# Refining a minibinder against a Burkholderiales replication protein

The target is a replication protein from Burkholderiales, or possibly one domain of it: MAEYAKEIRELHWPTVTGDQVWSSETGGFAMLPRTAGMVAEVVIREAHKKMFKASSAAGTTYITVWLHAQACGVARIDSEEDAAFESGYGGERGVTTFRRHLRTLKAMGFIDFVEESRGRVKWILIFNPYQVVKKLHEEGNLTTPTFRAVSERAIGIGVSHEMQEEDEGGNDVAQ

The starting design is a 64-residue minibinder: MSEMFKYAEEKYAEIEASGKSSDEIIDALDDLLLSTMVKFKDTASEAEHDELEEMIDEFQDKYQ

In silico complex, binder last:
């Protein structure tokens, strides 16, 4: 597999060397669910519009939170200013925008967080996004086509059990 | 002026009079934005919700 991929790279990009491309040996990466992009760009945008009747860029902040995830669903923000910049929010309002998005994500059920002195956020809890998506749909905040798209992606990546109903005795209902 | 904007201005005045620090006022205004959008979801348009967000931003700018 690695040798096949290297041959493909050498075929199509003969002047590119191995030290110019991504390798997991570089380090400094975080683990995200394969659905993170869909949740950030499709689910959050749609659910936000239904819940608040307003547009939102909170999905960008959601990805930043995942990039700071440590263990047991806990993310650590050492510098809110840096996290805001990583999310695309520069200038004097950067941290304010970041904190507003955290409140939005909390209101939607995706996260919780601890506020320290002067409103500083250091610790963020990330809830299971598949359970959140299911709840948003049950509450009417996500259309059936969008919910189905997430469910089909979950099947394709082997995590469909996270989307299943707890009561599986409903033989004639979708599973 | 719509009921939503009048409500938001009344709550802003309360927040300013509360004795909160500047940072606490900024945070309270974000909470006000979310609660107001929910309260008026069925009566205000999307454009009015966008205008509300701009209004809250202006209130916050006083304390930045």
């Amino acid at each position: 597999m690695a040798e096949y991929a290297k041959e493909i790279r050498e075929l199509h990009w003969p002047t590119v060397t191995g030290d110019q491309v991504w390798s997991s040996e570089t380090g400094g990466f975080a683990m995200l669910p394969r659905t993170a992009g869909m949740v950030a760009e499709v689910v959050i945008r749609e659910a936000h519009k239904k819940m608040f009747k307003a547009s939102s860029a909170a999905g960008t902040t959601y990805i930043t939170v995942w990039l700071h995830a440590q263990a047991c669903g806990v993310a650590r923000i050492d510098s809110e200013e840096d996290a805001a910049f990583e999310s695309g929010y520069g200038g004097e309002r950067g941290v304010t925008t970041f904190r507003r998005h955290l409140r939005t994500l909390k209101a939607m059920g995706f996260i919780d967080f601890v506020e320290e002195s002067r409103g500083r956020v250091k610790w963020i809890l990330i809830f299971n996004p598949y359970q959140v998506v299911k709840k948003l749909h049950e509450e009417g905040n996500l259309t059936t086509p969008t919910f189905r798209a997430v469910s089909e992606r979950a099947i394709g990546i082997g995590v469909s059990h996270e989307m299943q109903e707890e009561d599986e005795g409903g033989n004639d209902v979708a599973q | 002026m719509s009921e939503m904007f009048k409500y938001a201005e009344e709550k802003y005045a309360e927040i300013e009079a509360s004795g909160k620090s500047s940072d606490e006022i900024i945070d309270a205004l974000d909470d006000l934005l979310l609660s107001t959008m929910v309260k008026f979801k069925d009566t205000a348009s999307e454009a009015e919700h966008d205008e509300l967000e701009e209004m809250i931003d202006e209130f916050q700018d006083k304390y930045q």

The target site is rich in positive charge. Its helices present Arg93, Arg100 and Arg103, as well as Lys49 and the aromatic ring of Phe52, while Lys53 and Arg118 lie in loops. The binder meets this surface with its second and third helices and the loop between them, largely through acidic side chains.

All structures and binding outcomes here are predictions from modeled complexes, not measurements. Each variant is built on, and compared with, the best design so far, called the working design.

## 1. Asp30Phe

Were the binder to take on Asp30Phe, the predicted result would be weaker binding. Asp30, in helix 2, lies against the target's Arg100 and forms a salt bridge with it. An aromatic ring can stack with arginine but cannot balance its charge, which may explain the loss. The variant has no reliable placement on the target, and Asp30 stays.

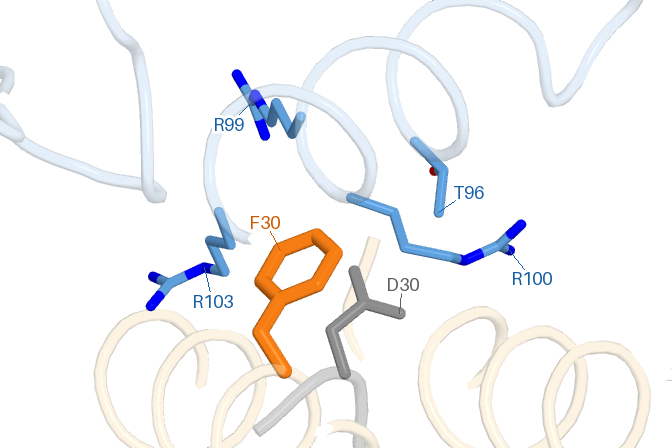
Asp30Phe near target Thr96, Arg99, Arg100 and Arg103, with the old side chain gray, the new one orange and target residues blue. Throughout, dashed lines are the polar contacts of just the one model drawn; some don't hold up in repeat predictions, and the text doesn't count them.

## 2. Glu24Lys

When Glu24Lys is modeled, the stability of the complex is essentially unaffected. Neither side chain makes steady contact with the target from this helix 2 position, which probably explains why a charge reversal matters so little. The working design keeps Glu24.

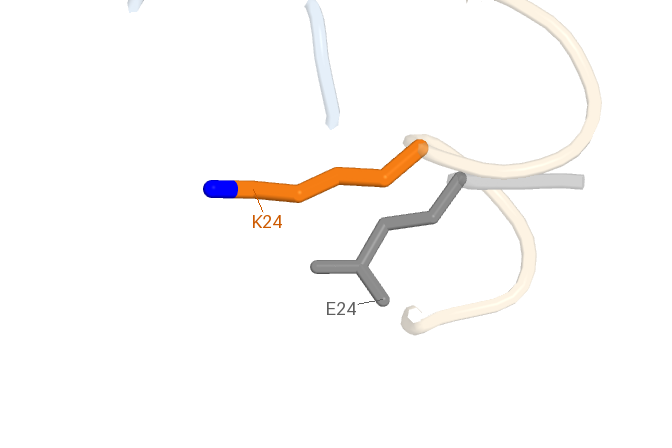
Glu24Lys, with no target residue close enough to be drawn.

## 3. Asp30Glu/Leu34Glu/His49Leu

Versus the working design, Asp30Glu/Leu34Glu/His49Leu is predicted to bind worse. Glu30 lengthens the acid that pairs with target Arg100. Glu34 puts a charge where leucine rests against target Phe52 and Arg103. In helix 3, Leu49 cannot make histidine's hydrogen bonds to the backbone of target Phe52 and Lys53. With no dependable pose, the cause cannot be singled out, and all three are dropped.

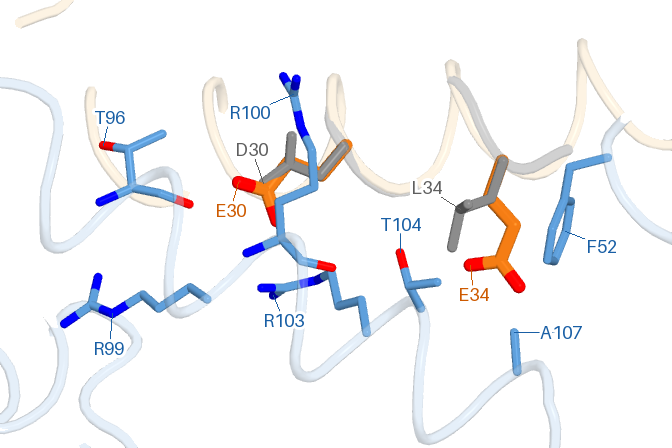
Asp30Glu and Leu34Glu, laid onto the earlier pose, near target Phe52, Arg100 and Arg103.

## 4. Ala44Lys/Glu46Met/Glu53Arg

The models predict impaired binding for Ala44Lys/Glu46Met/Glu53Arg. In helix 3, Glu46 and Glu53 form salt bridges with target Lys49 and Arg100, respectively, while the backbone of loop residue Ala44 hydrogen-bonds to target Lys53. Removing acids and adding bases plausibly repels this positive surface, although the variant's position is too uncertain to show it. The set is discarded.

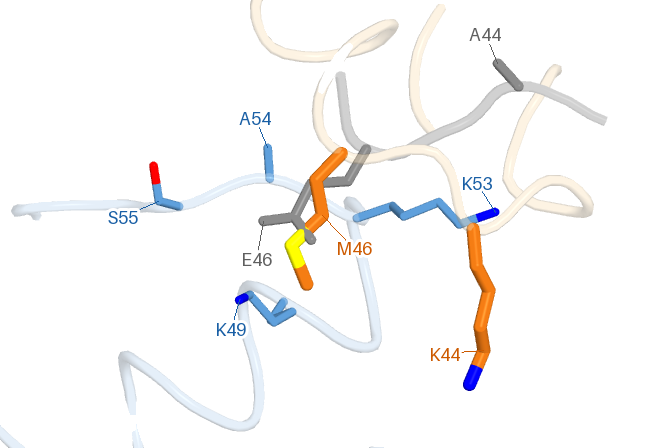
Glu46Met and Ala44Lys, laid onto the earlier pose, near target Lys49, Lys53 and Ala54.

## 5. Asp27Asn

There is reason to expect that Asp27Asn makes binding stronger. Asp27, in helix 2, forms a salt bridge with target Arg103 but also sits near the like charge of target Glu115. Neutral asparagine stays against Arg103, makes a backbone hydrogen bond with it, and bonds to the backbone of target Gly119. Binder Met37 also gains contact with target Ala54.

Relief from repulsion and the new hydrogen bonds apparently outweigh the lost salt bridge, a reminder to check all of a charge's neighbors. Asn27 enters the working design.

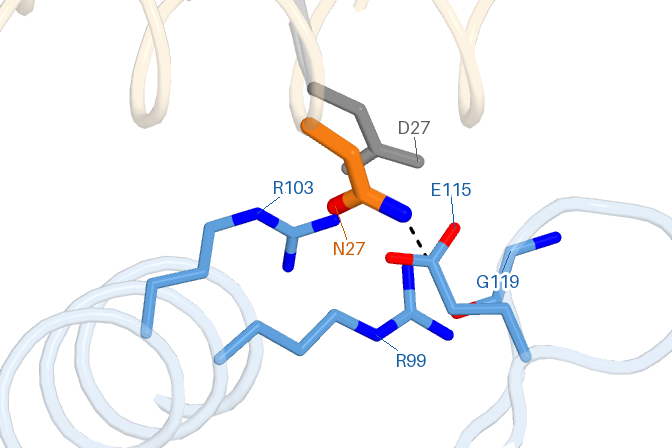
Asp27Asn near target Arg99, Arg103, Glu115 and Gly119.

## 6. Asp30Ala

Binding under Asp30Ala is predicted to be impaired. Alanine touches target Arg103 but gives up the salt bridge and packing with Arg100, and binder Met37 loses target Ala54. Since both a small and a bulky neutral residue do worse here, the charge pair is probably what matters. Asp30 is retained.

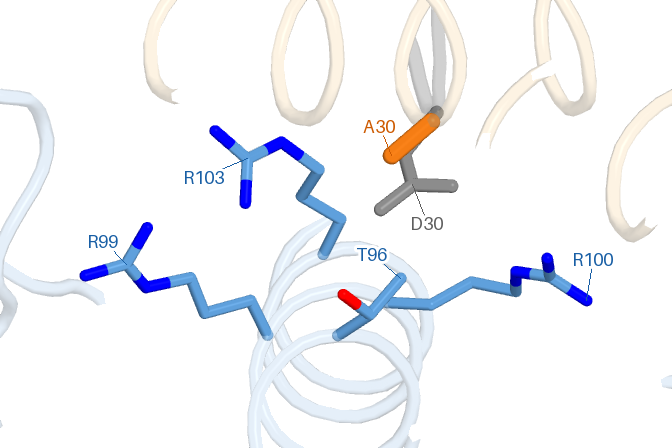
Asp30Ala near target Thr96, Arg99, Arg100 and Arg103.

## 7. Glu46Leu/Glu53Leu

Introducing Glu46Leu/Glu53Leu would lower the predicted affinity. Leu46 trades the salt bridge with target Lys49 for packing against target Lys53. Leu53 only grazes target Arg100, and binder Met37 again loses target Ala54. Nonpolar contact seems a poor replacement for these charge pairs, though their separate shares are unknown. Both glutamates stay.

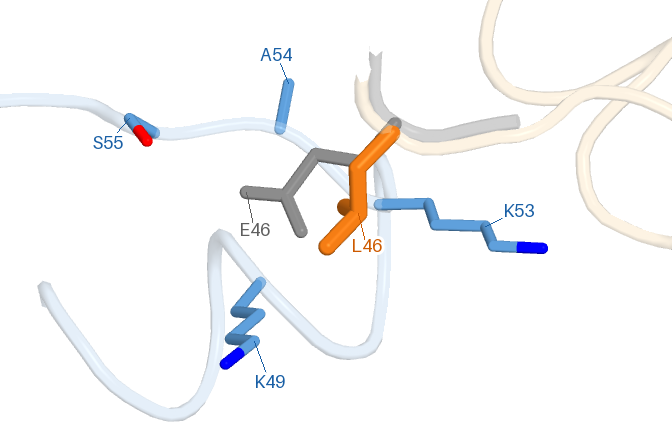
Glu46Leu near target Lys49, Lys53, Ala54 and Ser55.

## 8. Asp23Pro/Leu34Met/Glu46Asp

When Asp23Pro/Leu34Met/Glu46Asp is modeled, the complex is greatly destabilized. Proline removes the salt bridge from Asp23, early in helix 2, to target Arg118 and constrains the backbone. Met34 is more flexible than the leucine beside target Phe52, and Asp46 has less reach toward target Lys49. No trustworthy pose emerges to separate these possibilities, and none is kept.

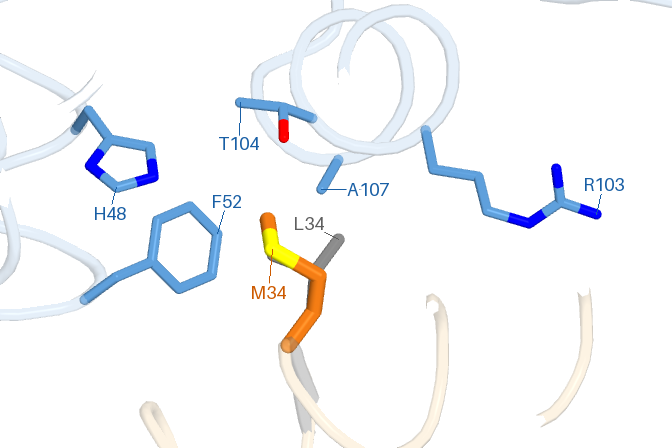
Leu34Met, laid onto the earlier pose, near target His48, Phe52, Arg103 and Ala107.

## 9. Leu33Tyr/Lys41Arg

Compared with the working design, Leu33Tyr/Lys41Arg has weaker predicted binding. In helix 2, Tyr33 lies against target Arg100 as leucine does. In the loop, Arg41 merely brushes target Lys50, Met51 and Lys53. The backbone hydrogen bonds from binder positions 41 and 44 to Lys53 disappear, as does Met37's contact with target Ala54. A loosened loop is a plausible cause, but either substitution could be responsible. Both are set aside.

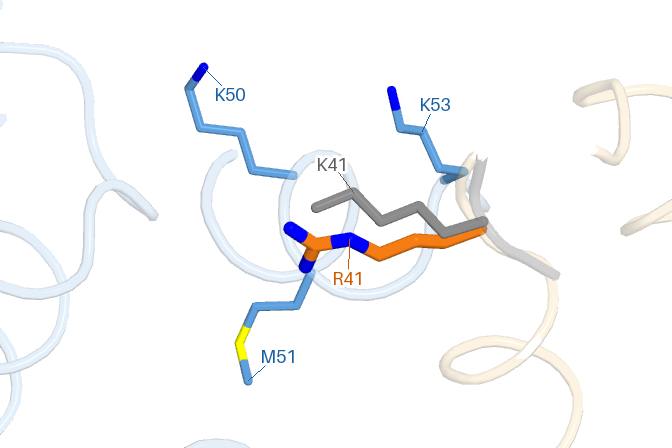
Lys41Arg near target Lys50, Met51 and Lys53.

## 10. Asp30Arg/Glu53Arg

For Asp30Arg/Glu53Arg, the prediction is severely impaired binding. Asp30 and Glu53 converge on target Arg100 from different helices. Turning both into arginine would surround that positive charge with more of the same, so repulsion is the likely explanation. The variant finds no convincing placement, and the acids remain.

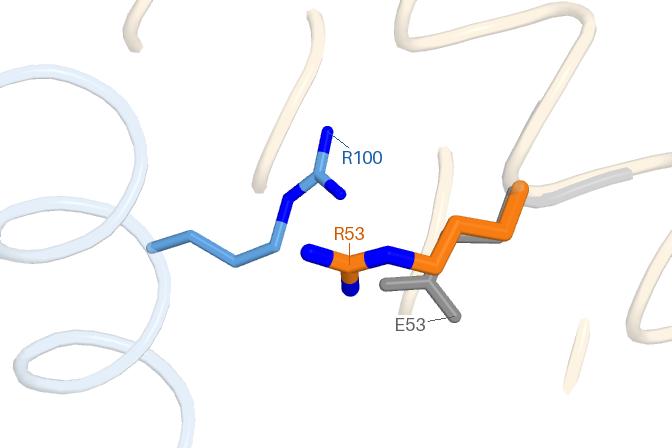
Glu53Arg, laid onto the earlier pose, near target Arg100.

## 11. Glu46Arg/Asp61Lys

Glu46Arg/Asp61Lys can be expected to make binding weaker. Arg46 gives up the salt bridge to target Lys49, instead touching target Ala54 and hydrogen-bonding to Ser55. Late in helix 3, Lys61 hardly reaches target Arg93, aspartate's salt-bridge partner. Binder Gln64 gains a hydrogen bond to Arg93, while Met37 loses Ala54. The new contacts apparently do not repay the lost charge pairing, so the working design stands.

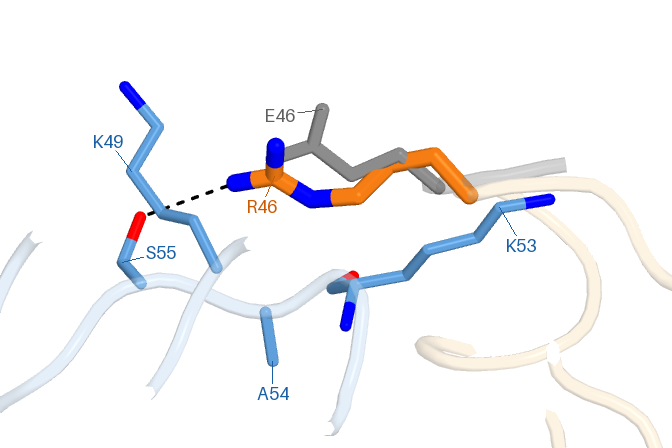
Glu46Arg near target Lys49, Lys53, Ala54 and Ser55.

## 12. Asn27Phe/Glu46Asp/Asp57Glu

Under Asn27Phe/Glu46Asp/Asp57Glu, predicted binding falls sharply. Phenylalanine lacks the amide with which Asn27 bonds to target Gly119. The other substitutions keep their charge but alter their reach: position 46 faces target Lys49, and Asp57, in helix 3, bridges target Arg93 and Arg100. The modeled arrangement is too uncertain to apportion the loss, and all three are rejected.

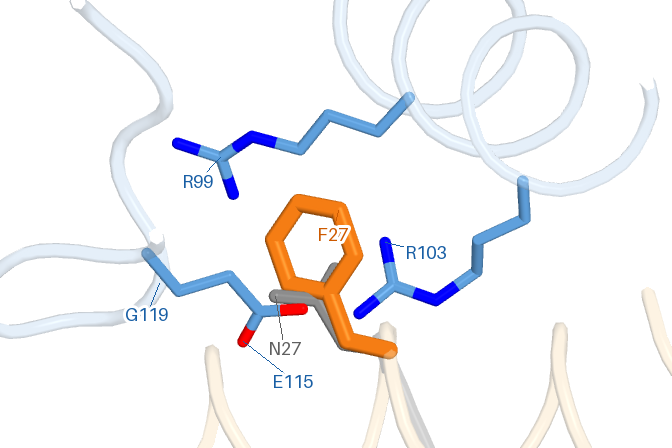
Asn27Phe, laid onto the earlier pose, near target Arg103, Glu115 and Gly119.

## 13. Asp23His/His49Met

Were the binder to adopt Asp23His/His49Met, the predicted result would be a large improvement in binding. His23 stays against target Arg118 without the salt bridge. Met49 exchanges a hydrogen bond to the backbone of target Phe52 for packing against target Lys53, and binder Met37 loses target Ala54.

Flexible methionine may fit well along the hydrocarbon part of that lysine, but the contacts do not account for so large a gain, and neither substitution is tested alone. Both join the working design.

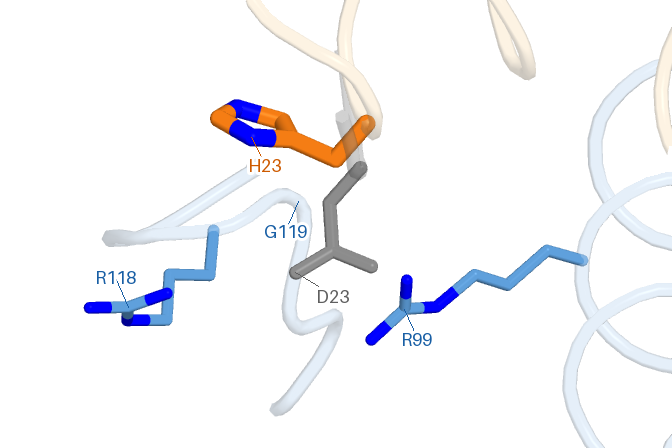
Asp23His near target Arg99, Arg118 and Gly119.

## 14. Ala44Leu

Modeling Ala44Leu gives a much less stable complex. The backbone hydrogen bond to target Lys53 survives, and leucine adds no contact, so the interface offers no explanation. The larger side chain might suit the binder's own loop poorly. Ala44 stays.

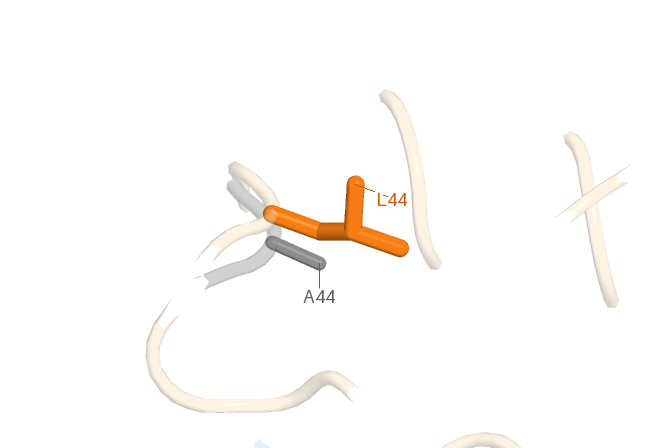
Ala44Leu, with no target residue close enough to be drawn.

## 15. Glu9Asp/His23Gly/Met37Arg

Versus the working design, Glu9Asp/His23Gly/Met37Arg is predicted to bind far worse. Position 9, in helix 1, has no steady target contact before or after. Gly23 loses histidine's contact with target Arg118, Arg37 loses methionine's contact with target Phe52 from helix 2, and the binder shifts on the target. Whether the lost contacts cause the shift or follow from it is unclear. The variant is not carried forward.

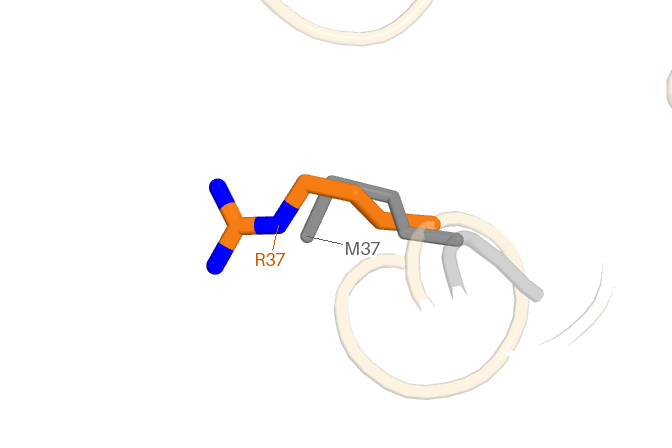
Met37Arg, with the old binder laid onto the new pose and no target residue close enough to be drawn.

## 16. Leu34Val/Gln60His

The models point to greatly impaired binding for Leu34Val/Gln60His. Valine may be too short to fill leucine's place against target Phe52 and Arg103. In helix 3, a rigid histidine ring may not reproduce Gln60's hydrogen bonds to target Arg93 and Arg100. Without a credible pose both ideas remain conjecture, and neither substitution is kept.

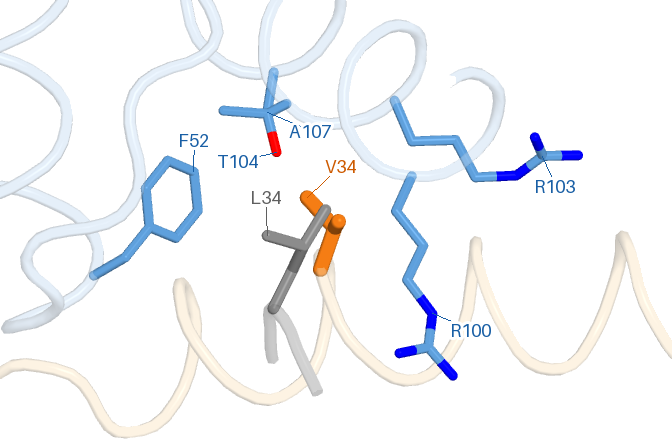
Leu34Val near target Phe52, Arg100, Arg103 and Ala107.

## 17. His23Gly/Leu34Ile/Met37Arg

There is reason to expect stronger binding from His23Gly/Leu34Ile/Met37Arg. Ile34 keeps leucine's contacts with target Phe52 and Arg103 and also reaches Ala107. Arg37 now rests against Phe52, as methionine does, while Gly23 only skims target Arg99 and Arg118. Binder Glu24 settles against Arg118, and Asn27's hydrogen bonds with Arg103 and Gly119 firm up.

Gly23 and Arg37 also appear in variant 15, with the opposite outcome, so their effect seems to depend on context. Ile34 may seat the helix better, or Asp9 may have harmed that variant; the comparison cannot tell. All three substitutions are adopted.

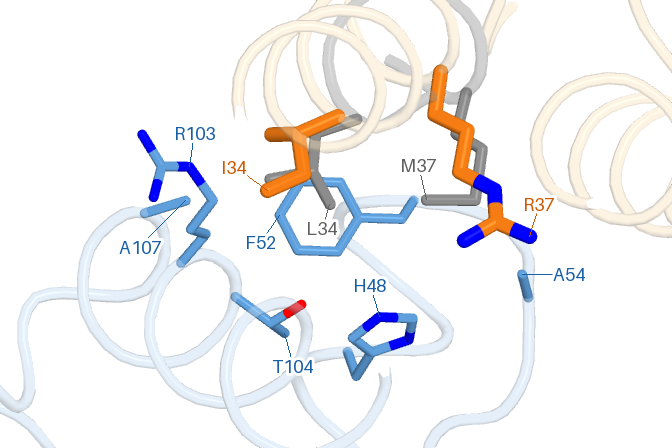
Leu34Ile and Met37Arg near target Phe52, Ala54, Arg103 and Ala107.

## The final design

Variant 17 is the best overall, with a confidently modeled interface and far better predicted binding than the start. It differs from the start by Asp23Gly/Asp27Asn/Leu34Ile/Met37Arg/His49Met.

Its sequence is: MSEMFKYAEEKYAEIEASGKSSGEIINALDDLLISTRVKFKDTASEAEMDELEEMIDEFQDKYQ

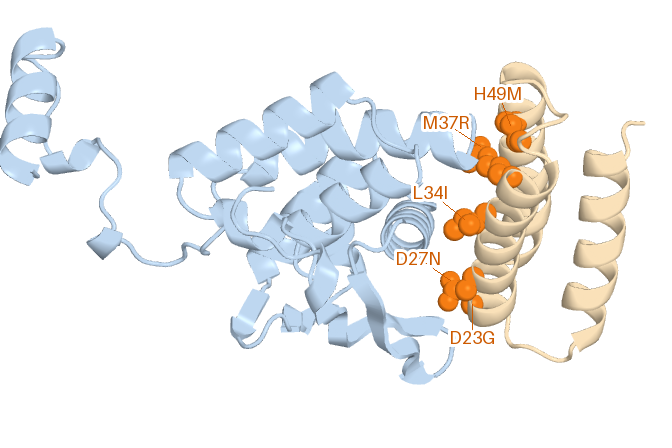
The final complex, with the target pale blue, the binder pale orange and side chains that differ from the start as orange spheres.

## What this target wants

The predictions favor acids facing the target's Arg93, Arg100 and Arg103. The evidence is clearest for binder Asp30, which pairs with Arg100. Glu53, Asp57 and Asp61, supported by Gln60, extend that network over Arg100 and Arg93, and Glu46 pairs with target Lys49, although these are changed only in combinations. Asp31 pairs with Arg103 but is never varied. Position 27 is an exception: beside target Glu115, a neutral amide is preferred to aspartate.

Around target Phe52 and Lys53, the favored design relies on close packing from binder Ile34, Arg37, Val38 and Met49, with the Lys41 and Ala44 backbones hydrogen-bonding to Lys53. It needs no acid at position 23.

The models argue against neutralizing Asp30, placing positive charges opposite Arg93 or Arg100, and putting a bulky residue at position 44. They also suggest caution with a short or charged side chain at position 34.